Interviewer: The target is MORN repeat-containing protein 2 from Eumetazoa, possibly a single domain of it: MPAPPVLKGVYIFPNGDRYDGEYVMIDGNLQRNGYGTHTTPDGHRYEGQWIADRMLGKGCLTHPSGASYDGEFMDNKFHGRGKYSWPDGSYVMCNFNDNLLNGQGTYVDPRGQAWVGNFNKLQANNLRFVLNMKT

The starting design is an 81-residue minibinder: SNSFYDYLEEGGFFAMILLGIFFVNQAILKMYLENPEKADVDFDEVEEALKIYKKLLDKYPDEEFKEAYEELKKEFDKQIQ

Where do they meet?

Designer: The binder's first helix lies across target strands rich in aromatic residues, including Y46, W50, Y84, W86, Y107 and W115. Flanking binder loops and the third helix add contacts. All structures and binding effects here are computed, and none is measured.

Interviewer: Is the K30L/A68E variant predicted to outperform the starting design?

Designer: No, it underperforms. Binder K30 in the first helix grazes target L122 and Q123, and A68 in the third rests on L122. The variant cannot be placed reliably. A charge beside that leucine may be unwelcome, but either replacement could be responsible.

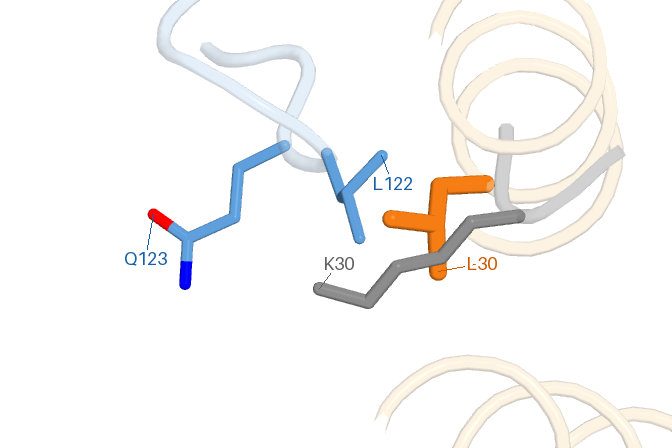
K30L near target L122 and Q123, with the old side chain gray, the new one orange and target residues blue. These views use one predicted model apiece and draw its polar contacts as dashes; some don't hold up in repeat predictions, and the text doesn't count them.

Interviewer: If we make M16Q/L18N, do we lose predicted affinity?

Designer: No, we gain it. In the first helix, Q16 keeps methionine's contact with target N76, adds K77 and forms a backbone hydrogen bond to N99. N18, like the leucine, only brushes target H44. The binder shifts, bringing I28 against target F119. Glutamine plausibly suits that polar loop, though the credit is shared. This becomes the best design so far.

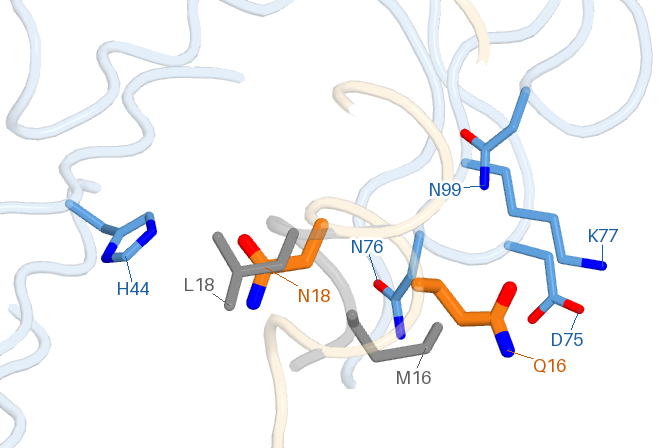
M16Q/L18N with target H44, N76, K77 and N99.

Interviewer: Evaluate L8F/I21Q: a better, worse or equivalent binder in the predictions?

Designer: Equivalent, so it is not kept. Loop residue F8 sits more firmly than leucine on the target's F13 and N15. Helical Q21 keeps target H63 but trades Y84 for T135. Elsewhere, new contacts with target L122, V130 and M133 may offset losses at F96, Y107 and F119.

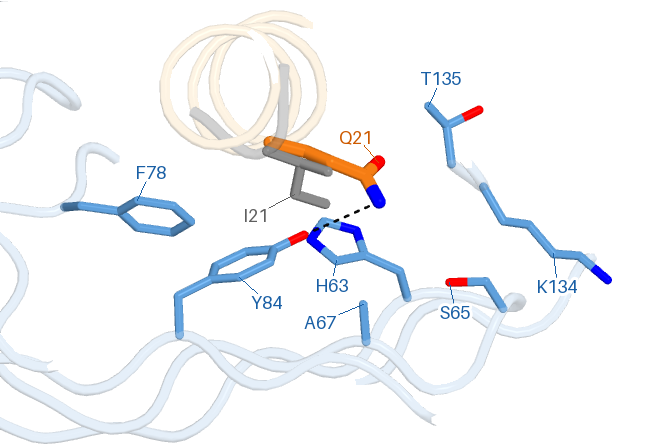
I21Q with target H63, Y84 and T135.

Interviewer: Is V24I expected to make a better binder?

Designer: No, it's no different. Either side chain, midway along the first helix, nestles among target F78, Y84, W86 and F96. The pocket apparently tolerates an extra carbon. The binder moves and its F13 and F14 add contacts, without net benefit, so valine stays.

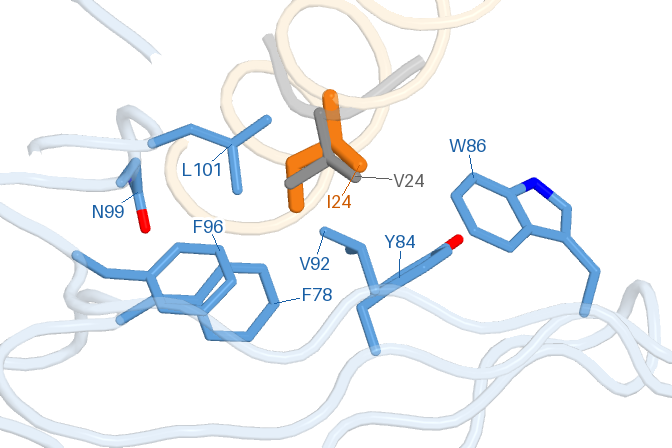
V24I among target F78, Y84, W86 and F96.

Interviewer: Does the N25L variant lose predicted affinity?

Designer: Yes, a great deal. Binder N25, in the first helix, lies against target W86 and hydrogen-bonds to it. Leucine is similar in size but cannot make that bond, which may explain why no dependable binding arrangement emerges.

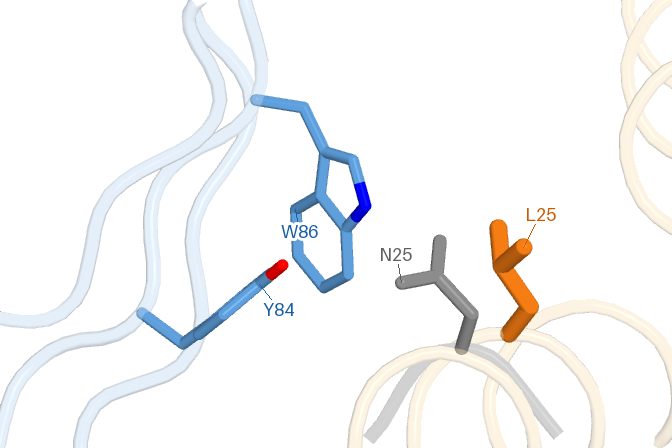
N25L beside target Y84 and W86.

Interviewer: Which direction does predicted affinity move with F4Y/N35Q?

Designer: It stays put. Binder F4, in the opening loop, touches target Y11, F13, L30, Q31, R32 and D53. As the binder repositions, tyrosine keeps target F13 and hydrogen-bonds to D17 and H38. Loop residue Q35 loosens asparagine's hold on target W115. The exchanges seem to balance, and neither is kept.

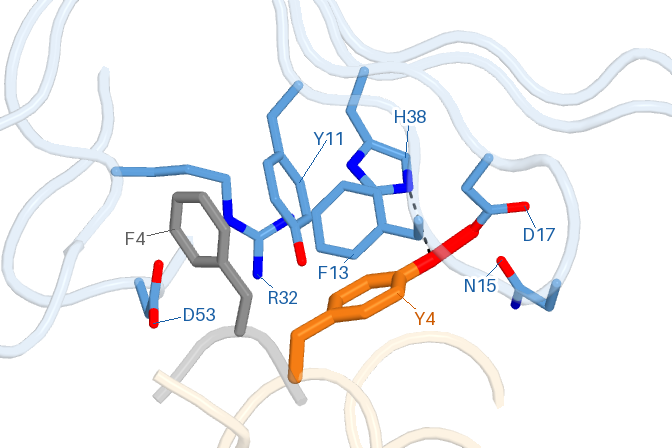
F4Y with target F13, D17 and H38.

Interviewer: Is F13E/N25V predicted to outperform the best design so far?

Designer: No, it falls far short, with no trustworthy placement. Binder loop residue F13 lies on target H38 and M55, where glutamate would put charge against a partly greasy surface. Valine also removes the hydrogen bond to target W86. Either could suffice.

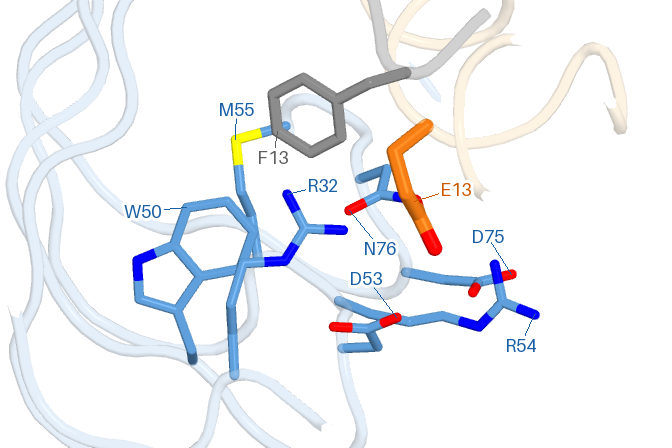
F13E, overlaid on the earlier pose, near target W50 and M55.

Interviewer: If we make I21L, do we lose predicted affinity?

Designer: Yes, affinity falls. Binder I21 fits against target H63 and Y84, whereas leucine leaves the docking uncertain. Glutamine was tolerated here alongside L8F, so greasiness alone isn't the requirement. Shape may matter, but the contacts don't settle it.

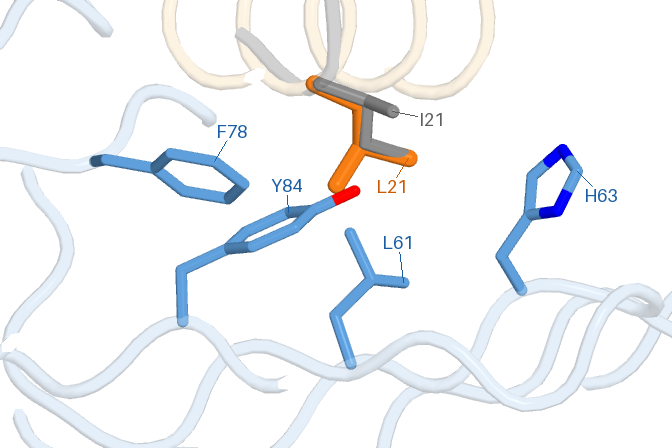
I21L beside target H63 and Y84.

Interviewer: How does N25M/M31K fare in the predictions?

Designer: It is a much worse binder, with no convincing fit. The hydrogen bond to target W86 is again forfeited. Binder M31, late in the first helix, sits among target Y107, W115 and L127, probably a poor home for lysine's charge, though its effect isn't isolated.

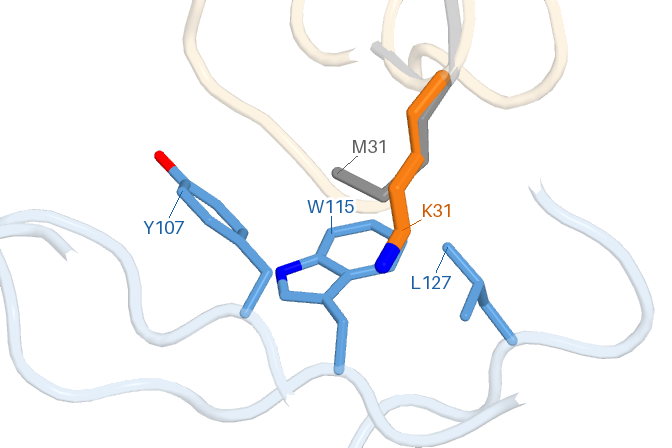
M31K, overlaid on the earlier pose, with target Y107, W115 and L127.

Interviewer: Is I21V/V24Y expected to make a better binder?

Designer: No, a far worse one that cannot be reliably positioned. Valine shortens the side chain facing target H63 and Y84, while tyrosine probably overfills the pocket lined by F78, Y84, W86 and F96. Their effects can't be separated.

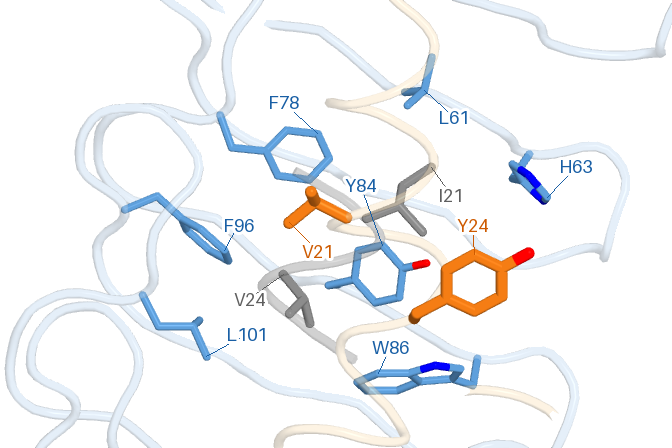
I21V/V24Y, overlaid on the earlier pose, with target H63, F78, Y84, W86 and F96.

Interviewer: Does the N2D/Y7D variant lose predicted affinity?

Designer: No, affinity is preserved. In the binder's opening loop, D2 gives up a faint contact with target L30, while D7 turns a glancing contact with target R32 into a salt bridge. Such a peripheral charge pair may be worth little in water. Neither is kept.

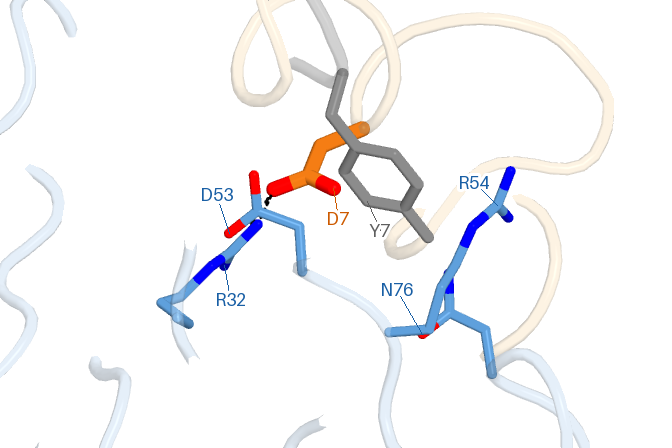
Y7D near target R32.

Interviewer: Which direction does predicted affinity move with N25S?

Designer: Sharply downward, and the binding geometry becomes unclear. Serine can hydrogen-bond but may be too short to reach target W86 as asparagine does. With the leucine result, this suggests the position needs both polarity and reach.

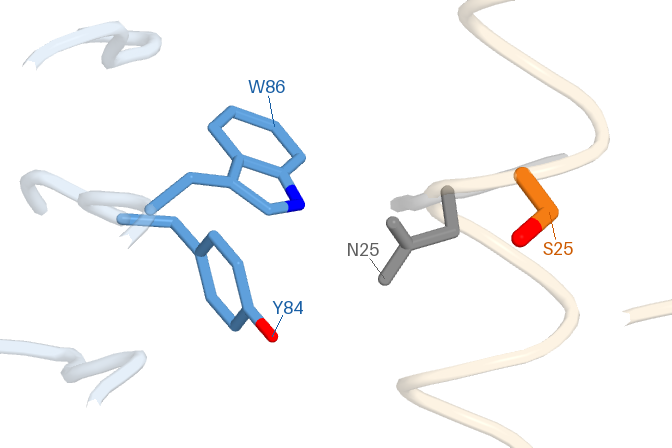
N25S, overlaid on the earlier pose, beside target Y84 and W86.

Interviewer: Is F4Y/L19Q predicted to outperform the best design so far?

Designer: No, it underperforms. Helical Q19 hydrogen-bonds to target N99, which leucine only skimmed, but Y4 retains just target F13 from phenylalanine's broad patch. Unlike in the earlier F4Y variant, it finds no hydrogen bonds to compensate, which may explain the drop.

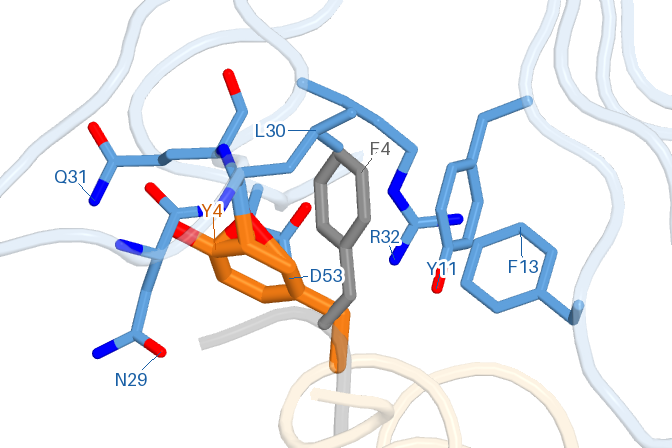
F4Y with target Y11, F13, R32 and D53.

Interviewer: If we make Y32L, do we lose predicted affinity?

Designer: No, we gain it. At the end of the first helix, leucine gives up tyrosine's hydrogen bond to target Y107 but touches both Y107 and W115. Binder A39 also reaches W115. Nonpolar contact seems worth more here than that bond. This is now the best design so far.

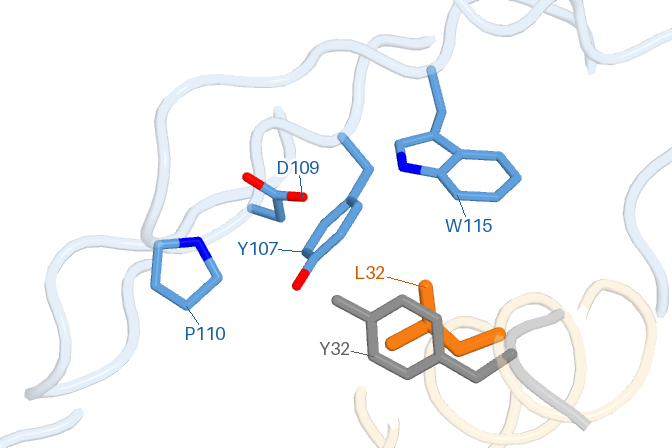
Y32L with target Y107 and W115.

Interviewer: Evaluate F4T/A39V: better, worse or equivalent in the predictions?

Designer: Worse. Threonine hydrogen-bonds to target D53 but abandons the phenylalanine's wide footprint. Loop residue V39 touches target W115 as alanine did, while the binder shifts and its N35 leaves that ring. Lost surface contact is a plausible cause.

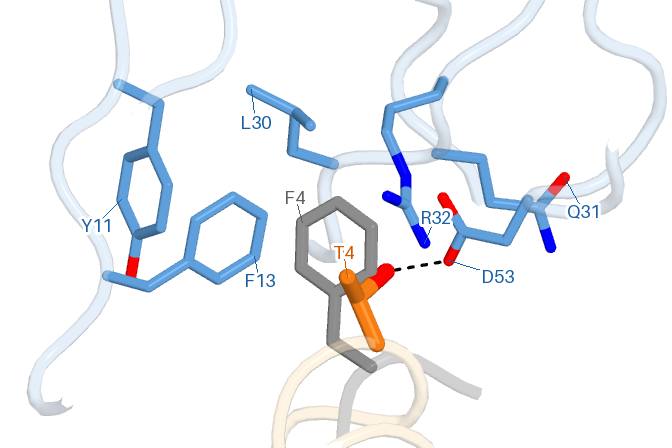
F4T with target Y11, F13, R32 and D53.

Interviewer: Is V24M expected to make a better binder?

Designer: No, a much worse one. Methionine keeps target Y84, W86 and F96 but swaps F78 for L101. The binder is displaced, its I21 losing target H63 and its I28 losing F119. Since isoleucine was tolerated, the pocket seems to prefer compact, branched side chains.

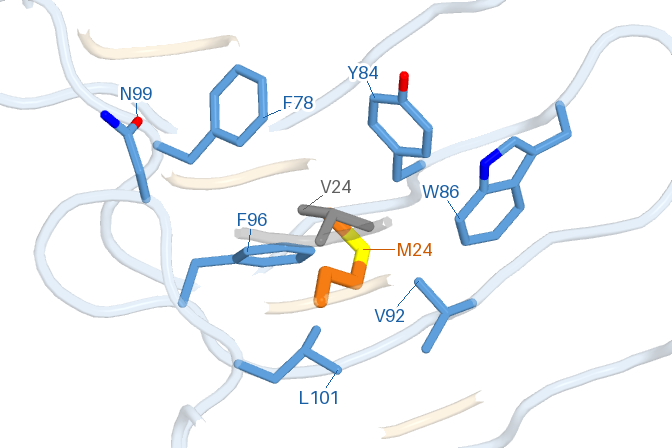
V24M among target F78, Y84, W86, F96 and L101.

Interviewer: Does the F13V/Q26M variant lose predicted affinity?

Designer: No, it gains a great deal. V13 keeps target W50 and M55 and exchanges Y46 for H38. Binder F14 gains target H38, R45 and Y46, perhaps using the freed space. Helical M26 settles onto target L122, which glutamine hardly reached. Binder I28 and L32 lose target F119 and Y107, respectively. The pair is carried forward, with neither credited alone.

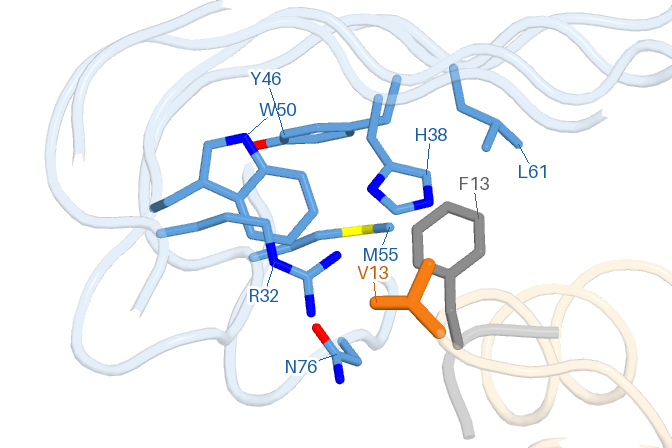
F13V with target H38, Y46, W50 and M55.

Interviewer: Which direction does predicted affinity move with G20Y/A27D?

Designer: Steeply downward, with no credible docked arrangement. In the first helix, G20 passes close to target F78 and N99, and A27 rests on L122. Tyrosine may not fit, and aspartate would press charge against a leucine. Either could be to blame.

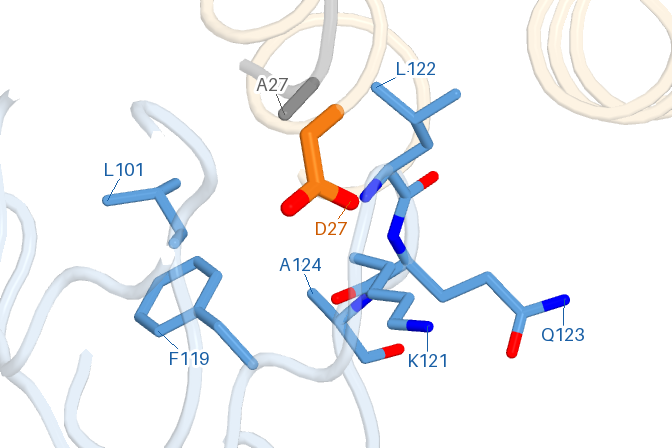
A27D near target F119, L122 and A124.

Interviewer: Which design comes out best overall?

Designer: The one carrying F13V/M16Q/L18N/Q26M/Y32L. It is predicted to bind far better than the start, with a confidently modelled interface: SNSFYDYLEEGGVFAQINLGIFFVNMAILKMLLENPEKADVDFDEVEEALKIYKKLLDKYPDEEFKEAYEELKKEFDKQIQ

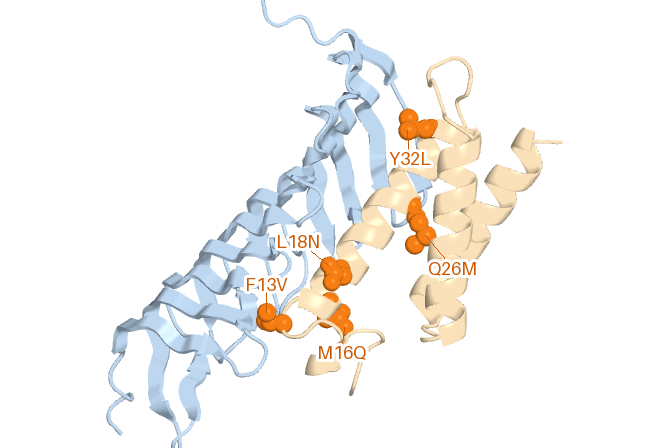
The final complex, with the target pale blue, the binder pale orange and changed side chains as orange spheres.

Interviewer: What does this target want from a binder?

Designer: The predictions favor a largely nonpolar helix face along its aromatic strands. At one end, binder V13, F14 and I17 cover the region around target Y46, W50, M55 and L61. In the middle, they favor isoleucine at binder position 21, valine or isoleucine at 24, and asparagine at 25, bonding to target W86. Further along, nonpolar I28, M31 and L32 cover target Y107 and W115, while M26, A27 and A68 meet target L122. Polar side chains fit the edges, with binder Q16 by target N76 and K77, and N18 bonding to H44.

They disfavor replacing N25, putting long or bulky residues at 24, and shrinking the aromatic at 4. Paired replacements also caution against charge at 13, 27, 31 or 68 and bulk at 20. An added hydrogen bond or salt bridge at the periphery is no guarantee of a predicted gain.